# Mutating an antibody Fv against a single-stranded DNA-binding protein

The target is a single-stranded DNA-binding protein from Burkholderiales.

Target sequence: MIDGLVAGRLYGEAERRTDRAGKAYSLAKVRASTAEGEVLFVNVIAFDDDLCASLHRLRDGDSVALSGSLNPRVWTDKQGNARPALDMVAHRLISMPISDAEQ

Starting Fv, numbered sequentially along each chain: VH: QVQLVQSGAEVKKPGASVKVSCKASGYNISNHNIHWVRQAPGQGLEWIGEFLSLYSIINYNEKFKSKATMTVDTSTNTAYMELSSLRSEDTAVYYCASINPEVPKERLEYWGQGTLVTVSS VL: DIQMTQSPSSLSASVGDRVTITCSASSSVSKFYWYQQKPGKAPKLLIYDASTLQSGVPSRFSGSGSGTDYTFTISSLQPEDIATYYCQQDHSSSWTFGQGTKVEIK

The predicted pose of the binder on its target:
């Protein structure tokens, strides 16, 4: 298991989903840069109710730091080039804007 | 070349089941989210649900949660949708479509050609 | 569920006319799309993110709007634009299409 932290900006809004068994989860994208300045859109899934609630209080462009399990992948773009991808099962929100929705 | 090719037309009796296939070529289906949409004759489009291939999670229209079962077979690069307890109002063209979650602005860019399922007595 | 009301249900216009189709959502939505469907064919994505043209789509097609009210325009109708057009929203995994607008040439 590879655990780590991704820091970046929320891209769009977190989306709430419900699986076939009725279990809620959230999907989000985090725009993050590598040390060399390449941009990745990290696909984040969250299952913890408190974490999901925190994600849904964020807006597009908000700074975010998430910790969780990381899964590196390779995908092929329309030009046939191999591209890196990084997916996360998020466990904790490390930093975020303060939200009134916490109430 | 990215393509989704669906199985051929089916004729079924009420109460039967049908399994529609959607074979991807030009990309690995396990890297995409697969959507299913139906269109009854002369009617509009109706979303059935999505299969999040990375997590094997189904998110579906509440209307179809007891009717549709979605699966993906990565060894054949094929998505499936099974419809159970067919009724005449399930007569429709069924489309698969896919979303690449690696693009920032996700959209249904690739569509299968559709599969006509006819339910008649 | 978010209801999508698309208007008009059908229209007939001449080649070169400006065509406008509207969609209203029953509540605010965040992702919005427009599709073209020709008889016997799968839907074709024209516009995503409310106003962004899909690659390869002619510039005579455009979209605008936010919140609950969205507009799709064909600036100069062409014979090959005969089709049914659908709006679609994606808010919290509740995907809904409008009823469709059938566009015909006079």
């Amino acid at each position: 298991m590879i655990d780590g932290l991704v820091a970046g900006r929320l891209y769009g809004e977190a989306e709430r989903r419900t699986d076939r068994a009725g279990k809620a989860y959230s999907l989000a994208k985090v725009r993050a840069s590598t040390a060399e300045g390449e941009v990745l859109f990290v696909n984040v899934i969250a299952f913890d109710d408190d974490l999901c609630a925190s994600l849904h209080r964020l807006r597009d462009g908000d700074s975010v730091a998430l910790s969780g399990s990381l899964n590196p992948r390779v995908w092929t773009d329309k030009q046939g080039n191999a591209r890196p991808a990084l997916d996360m099962v998020a466990h904790r929100l490390i930093s975020m804007p303060i939200s009134d929705a916490e109430q | 070349q990215v393509q989704l090719v669906q199985s051929g037309a089916e004729v079924k009796k009420p109460g039967a089941s049908v399994k529609v296939s959607c074979k991807a070529s030009g990309y690995n289906i396990s890297n995409h989210n697969i959507h299913w949409v139906r269109q009854a004759p002369g009617q509009g489009l109706e979303w059935i649900g999505e299969f999040l291939s990375l997590y094997s999670i189904i998110n579906y229209n509440e209307k179809f949660k007891s009717k549709a079962t979605m699966t993906v077979d990565t060894s054949t690069n094929t998505a499936y949708m099974e419809l159970s307890s067919l009724r005449s109002e399930d007569t429709a063209v069924y489309y698969c479509a896919s979303i690449n979650p690696e693009v920032p602005k996700e959209r249904l860019e690739y569509w299968g050609q559709g599969t006509l399922v006819t339910v008649s007595s | 569920d978010i209801q999508m009301t698309q208007s008009p249900s059908s229209l007939s216009a001449s080649v070169g006319d400006r065509v406008t189709i509207t969609c209203s959502a029953s509540s605010s939505v965040s992702k919005f799309y427009w599709y073209q469907q020709k008889p016997g064919k799968a839907p074709k994505l024209l516009i995503y993110d409310a106003s962004t043209l899909q690659s390869g789509v002619p510039s005579r097609f455009s979209g605008s709007g936010s919140g609950t009210d969205y507009t799709f325009t064909i600036s100069s109708l062409q014979p090959e634009d005969i089709a049914t057009y659908y709006c679609q929203q994606d808010h919290s995994s509740s995907w809904t299409f409008g009823q469709g607008t059938k566009v015909e040439i006079k």

Every complex here is a computed model, and every binding outcome is a prediction drawn from it rather than a measurement.

## VL S to E at position 93

The first candidate puts glutamate in place of VL S93, which rests against target R17 in CDR-L3. The result is a large predicted loss. No reliable pose emerges, so contacts cannot explain why an acid fares poorly beside an arginine.

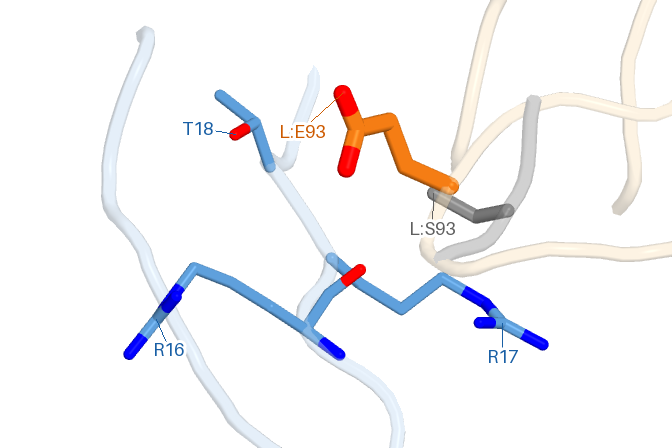
VL S to E at position 93, overlaid on the earlier pose, with the old side chain gray, the new orange, and target R16, R17 and T18 blue. In every panel, a dashed line is a polar contact in that particular model; a bond that most other predictions lack is treated as absent in the text.

## VL S to I at position 93

The same serine beside target R17 becomes isoleucine. Again the predicted loss is large, and the complex is uncertain. Since a charged and a hydrophobic replacement fare alike, size may be the problem.

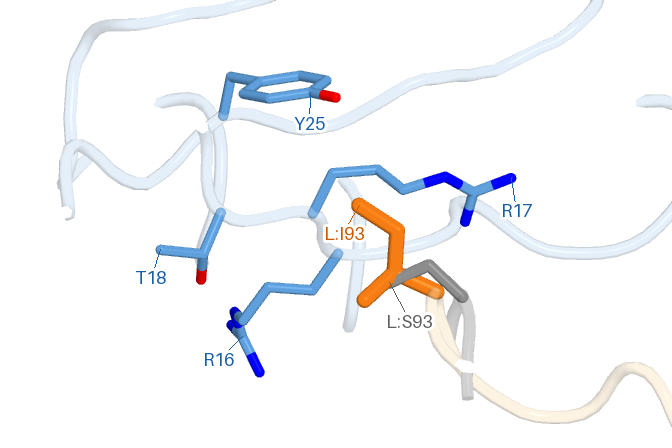
VL S to I at position 93, overlaid on the earlier pose near target R16, R17, T18 and Y25.

## VH N to Q at position 31 and L to N at 52; VL D to N at 90 and S to A at 92

Before mutation, VH N31 hydrogen-bonds to target R73, and VH L52 lies against target Y25 and L27. VL D90 sits near target E15, while VL S92 grazes target R16 and R17. Together the mutations bring a large predicted loss, with no dependable pose. Making the leucine polar could cost hydrophobic packing, but its effect is not isolated.

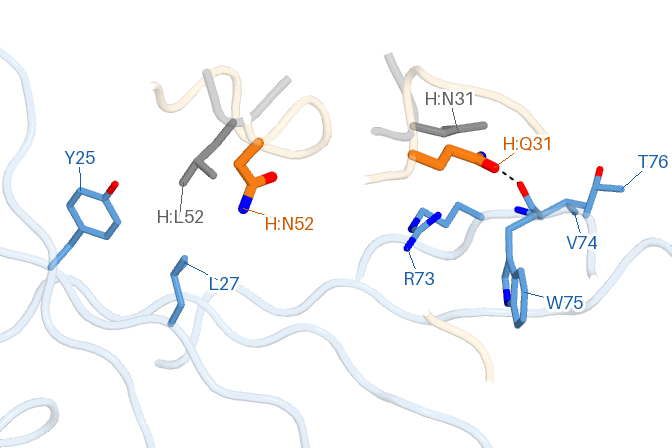
VH N to Q at position 31 and L to N at 52, with target Y25, L27, R73 and W75.

## VL K to R at position 31

Arginine replaces VL K31, the CDR-L1 salt-bridge partner of target E15. Predicted binding is essentially unchanged, and lysine stays. Arginine keeps the bridge but approaches the like-charged target R17. Either basic side chain seems adequate.

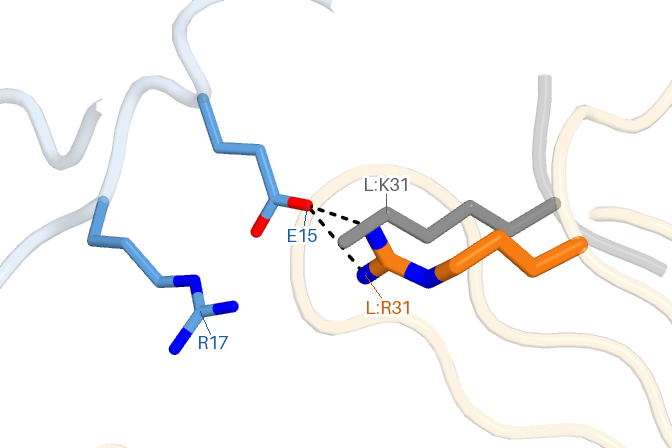
VL K to R at position 31, with target E15 and R17.

## VH Y to I at position 55

VH Y55 in CDR-H2, packed against target I45, becomes isoleucine. A large predicted loss follows. The Fv cannot be placed reliably; perhaps a shorter, branched side chain cannot replace the ring's broad surface.

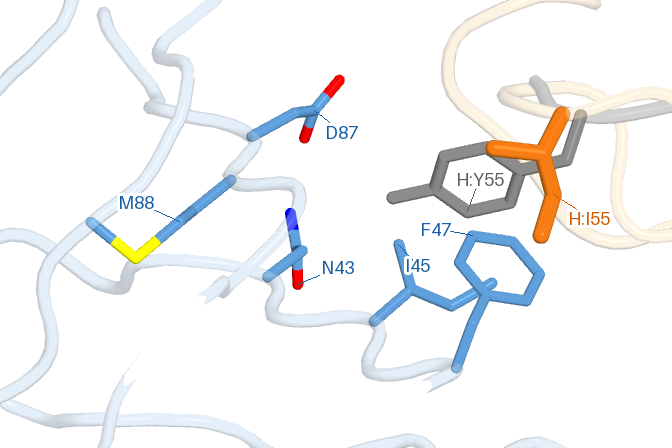
VH Y to I at position 55, with target N43, I45 and F47.

## VH E to S at position 109

This candidate substitutes serine for VH E109, which forms a salt bridge from CDR-H3 to target K78. The predicted loss is large. Serine makes no lasting contact, and although VH N31 adds contacts, the bridge from VH E106 to target K29 and the backbone bond from VH P101 to target N43 disappear. The glutamate may anchor the whole loop.

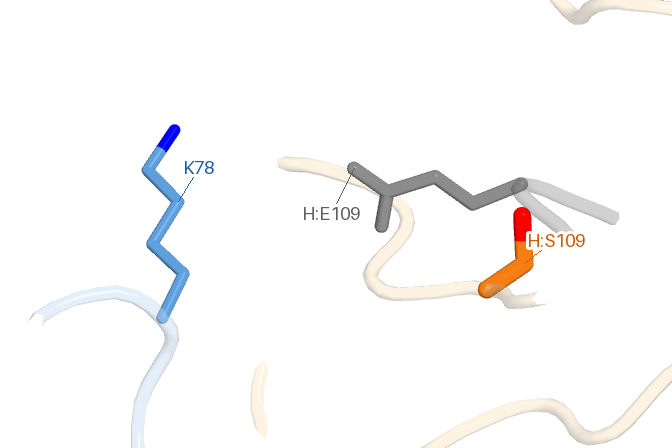
VH E to S at position 109, with target K78.

## VL S to A at position 93

VL S93, against target R17, now becomes alanine. The prediction hardly moves, and serine is retained. Alanine packs against the same arginine, suggesting that smallness matters more here than the hydroxyl.

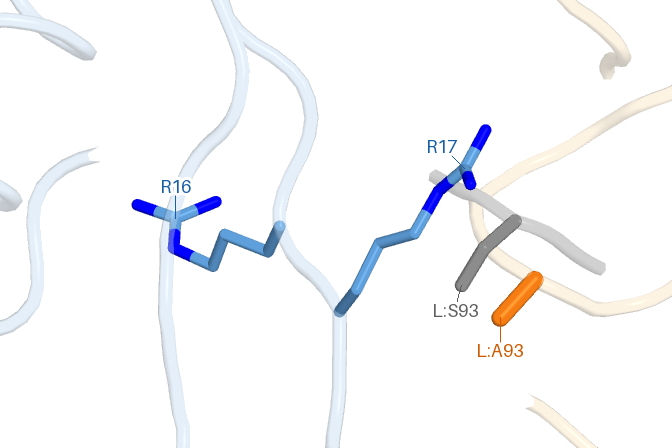
VL S to A at position 93, with target R16 and R17.

## VH P to Y at position 104

Tyrosine replaces VH P104, a CDR-H3 residue nestled against target Y11 and F41. The candidate shows a large predicted loss and no trustworthy pose. Tyrosine may be too bulky, or the loop may need proline's constrained backbone.

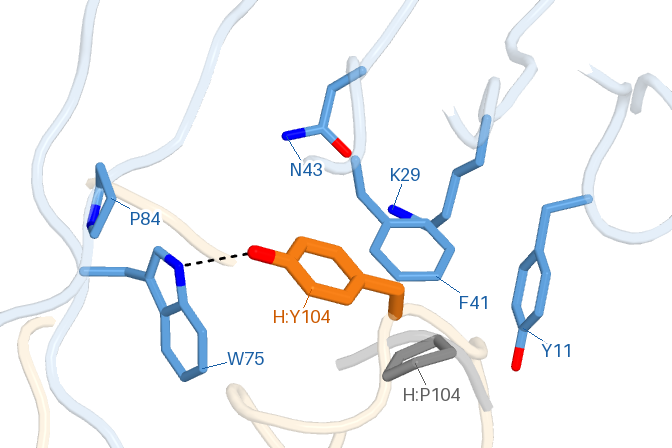
VH P to Y at position 104, with target Y11, K29, F41 and W75.

## VH E to N at position 102

Asparagine replaces VH E102 in CDR-H3. On the target, the glutamate forms a salt bridge with R73, hydrogen-bonds to N43, touches W75 and A85, and lies near the acidic D87. This mutation gives a predicted gain and becomes the running best.

VH N102 hydrogen-bonds to target R73 and still touches W75, while VH N31 adds contacts with target W75 and the V74 backbone. Relief from repulsion by target D87 plausibly outweighs the lost salt bridge.

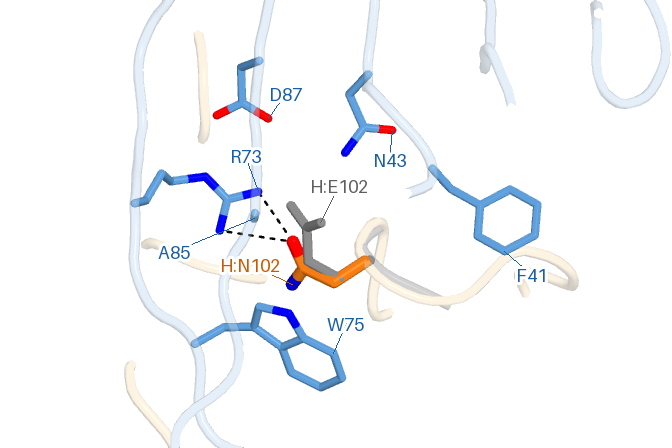
VH E to N at position 102, with target N43, R73, W75 and D87.

## VH I to W at position 57, N to Y at 100 and K to N at 105; VL S to D at 93

In the running best, VH I57 meets target Y25 and F47, VH N100 brushes target W75, and VH K105 leans on target Y11. VL S93 touches and hydrogen-bonds to target R17. The combination produces a large predicted loss. Two new aromatic rings could crowd the interface, but without a reliable pose the cause remains open.

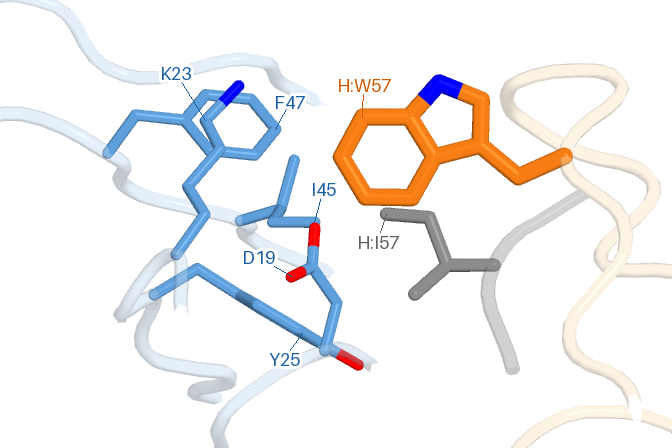
VH I to W at position 57, with target D19, Y25 and F47.

## VH P to K at position 104

The proline against target Y11 and F41 becomes lysine, for a predicted loss. Lysine touches both rings too, so contacts do not explain the difference. Taken with the tyrosine result, this suggests that proline's shape or rigidity matters.

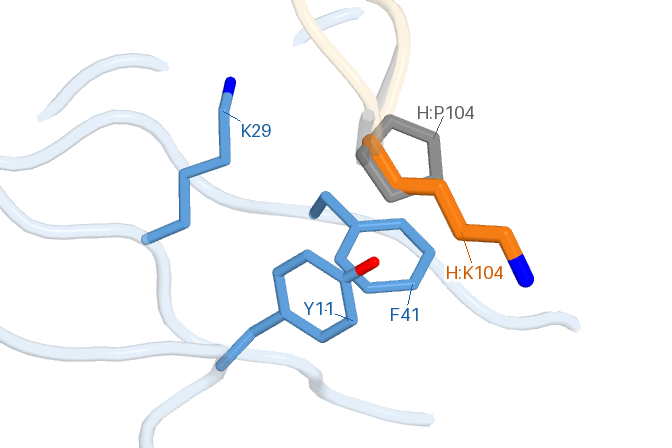
VH P to K at position 104, with target Y11, K29 and F41.

## VH I to R at position 57 and P to E at 101; VL K to R at 31 and S to D at 93

Beforehand, VH I57 contacts target Y25 and F47, and the VH P101 backbone hydrogen-bonds to target K29 and N43. VL K31 pairs with target E15, and VL S93 with target R17. The outcome is a predicted loss.

VH R57 keeps target F47 but loses Y25, VH E101 preserves the backbone bonds, VL R31 retains its bridge, and VL D93 bonds to target T18 instead. Poorer packing at VH 57 or an ill-placed acid could contribute, but the effects cannot be separated.

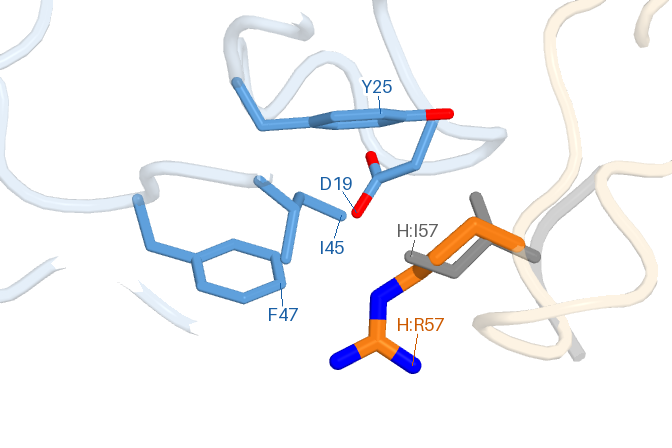
VH I to R at position 57, with target D19, Y25, I45 and F47.

## VH I to T at position 58

VH I58 in CDR-H2, which only skims target D19 and R20, becomes threonine. A predicted gain makes this the running best. VH T58 forms a backbone hydrogen bond to target Y25. Elsewhere, VH L52 reaches target L27, VH I57 meets target D19, and VH T69 bonds to target R20. The smaller, polar side chain may let this whole stretch settle closer.

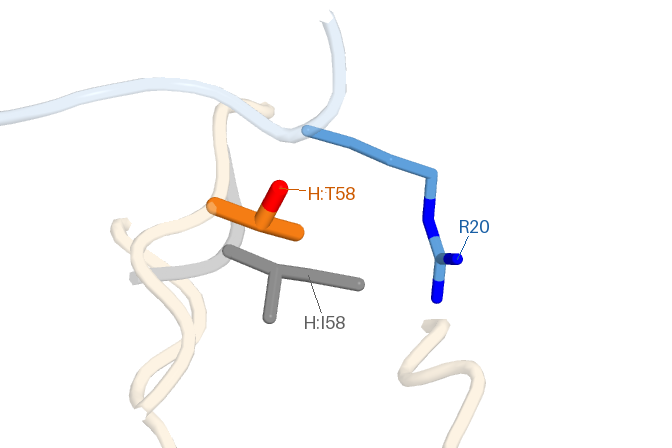
VH I to T at position 58, with target R20.

## VH N to D at position 59, N to L at 100, N to D at 102 and E to T at 109

Of the residues replaced, VH N59 rests on target R17, VH N100 grazes target W75, VH N102 contacts target R73 and W75, and VH E109 pairs with target K78. A large predicted loss results, leaving the pose unresolved. Removing the VH E109 bridge is a plausible contributor, given the earlier serine mutation, though the others may share responsibility.

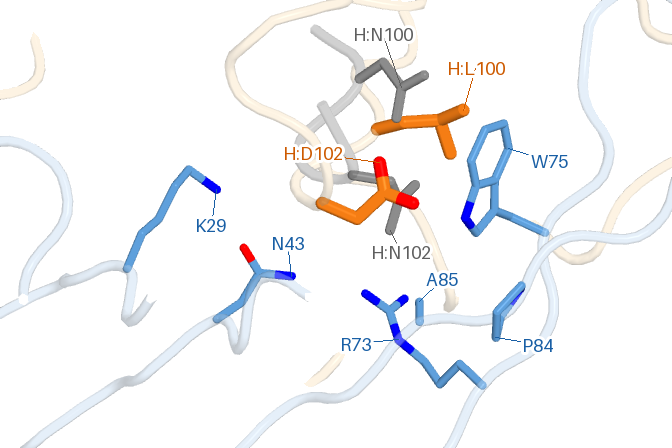
VH N to D at position 102 and N to L at 100, with target K29, N43, R73 and W75.

## VH N to D at position 31

Aspartate replaces VH N31 in CDR-H1, which hydrogen-bonds to target R73 and the V74 backbone and lies against W75. There is no clear predicted gain or loss, so the running best stands. VH D31 keeps only a glancing contact with target W75, suggesting that the asparagine's bonds are dispensable.

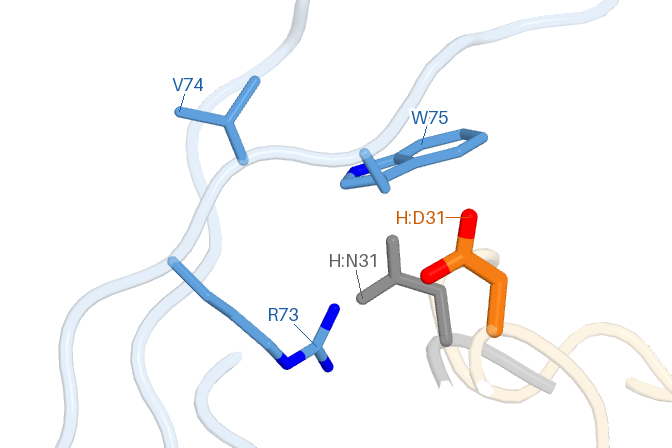
VH N to D at position 31, with target R73, V74 and W75.

## VH S to T at position 30, N to D at 31 and P to R at 101; VL W to Y at 95

VH S30 and VL W95 have no stable target contact. VH N31 engages target R73, V74 and W75, and the VH P101 backbone bonds to target K29 and N43. The set yields a predicted gain, and all four mutations enter the running best.

VH T30 now hydrogen-bonds to target R73, and VH D31 forms a salt bridge with it. VH R101 keeps the backbone bonds and bridges to target D87, despite sitting near target R73. VL Y95 brushes target R17, and VH N102 loses its bond to target R73. Better charge matching is a likely reason, but no single mutation earns the credit; VH D31 alone makes little difference.

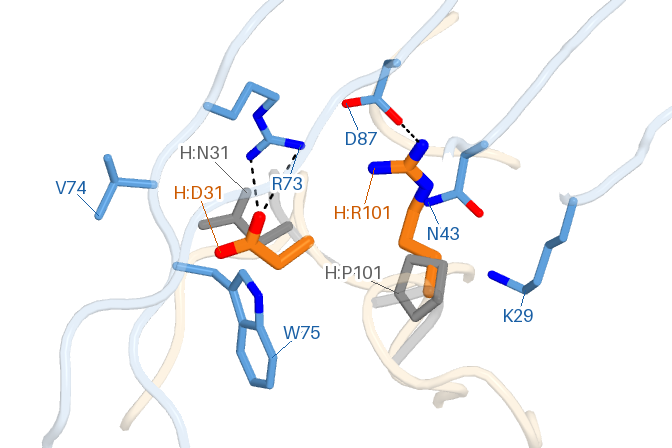
VH P to R at position 101 and N to D at 31, with target K29, N43, R73 and D87.

## VH N to D at position 102

VH N102, now resting only on target W75, becomes aspartate. This brings a predicted loss. The acid gains a salt bridge to target R73 but lies near target D87, and VH E50, L54 and T58 each lose a contact. As with glutamate here, repulsion appears to cost more than the bridge returns.

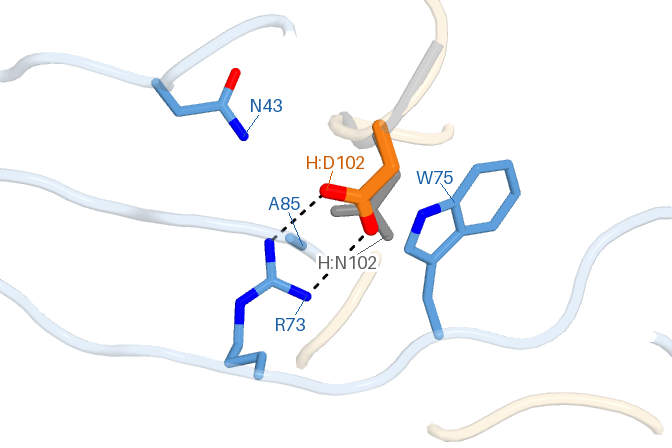
VH N to D at position 102, with target N43, R73, W75 and A85.

## VL D to I at position 90

Isoleucine replaces VL D90 in CDR-L3, near the like-charged target E15. Predicted binding stays level, and aspartate is kept. Isoleucine makes no persistent contact, so the repulsion it removes is probably minor.

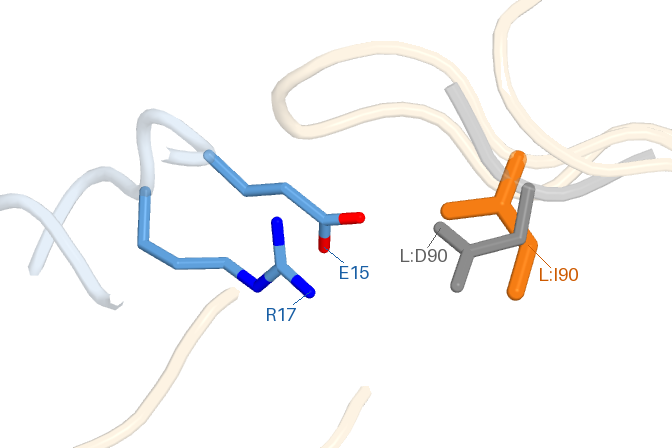
VL D to I at position 90, with target E15 and R17.

## The resulting Fv

The overall best carries the new residues VH T30, D31, T58, R101 and N102, plus VL Y95. It shows a large predicted gain over the start, with a confidently modelled interface.

Final sequence: VH: QVQLVQSGAEVKKPGASVKVSCKASGYNITDHNIHWVRQAPGQGLEWIGEFLSLYSITNYNEKFKSKATMTVDTSTNTAYMELSSLRSEDTAVYYCASINRNVPKERLEYWGQGTLVTVSS VL: DIQMTQSPSSLSASVGDRVTITCSASSSVSKFYWYQQKPGKAPKLLIYDASTLQSGVPSRFSGSGSGTDYTFTISSLQPEDIATYYCQQDHSSSYTFGQGTKVEIK

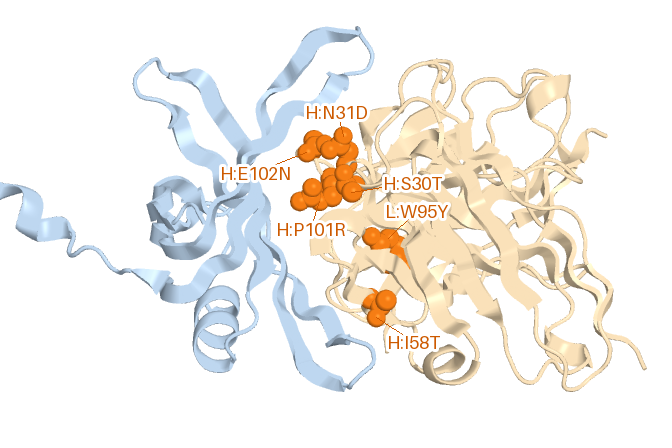
The whole final complex, with the target pale blue, the binder pale orange and mutated side chains as orange spheres.

## What this target wants

In CDR-H3, the predictions favor proline at VH 104 against target Y11 and F41, glutamate at VH 109 for target K78, and neutral asparagine at VH 102 beside target W75. They also favor VH R101 facing target D87, with VH T30 and D31 facing target R73, though only as a set tested with VL Y95.

In CDR-H2, they favor tyrosine at VH 55 against target I45 and threonine at VH 58. Hydrophobic VH L52 and I57 cover target Y25, L27 and F47, but are mutated only in combinations. VL 31 accepts either lysine or arginine opposite target E15, and VL 93 suits serine or alanine.

The predictions argue against bulk at VL 93, replacing VH Y55, P104 or E109, and placing an acid at VH 102, where a salt bridge to target R73 comes with a like charge at target D87.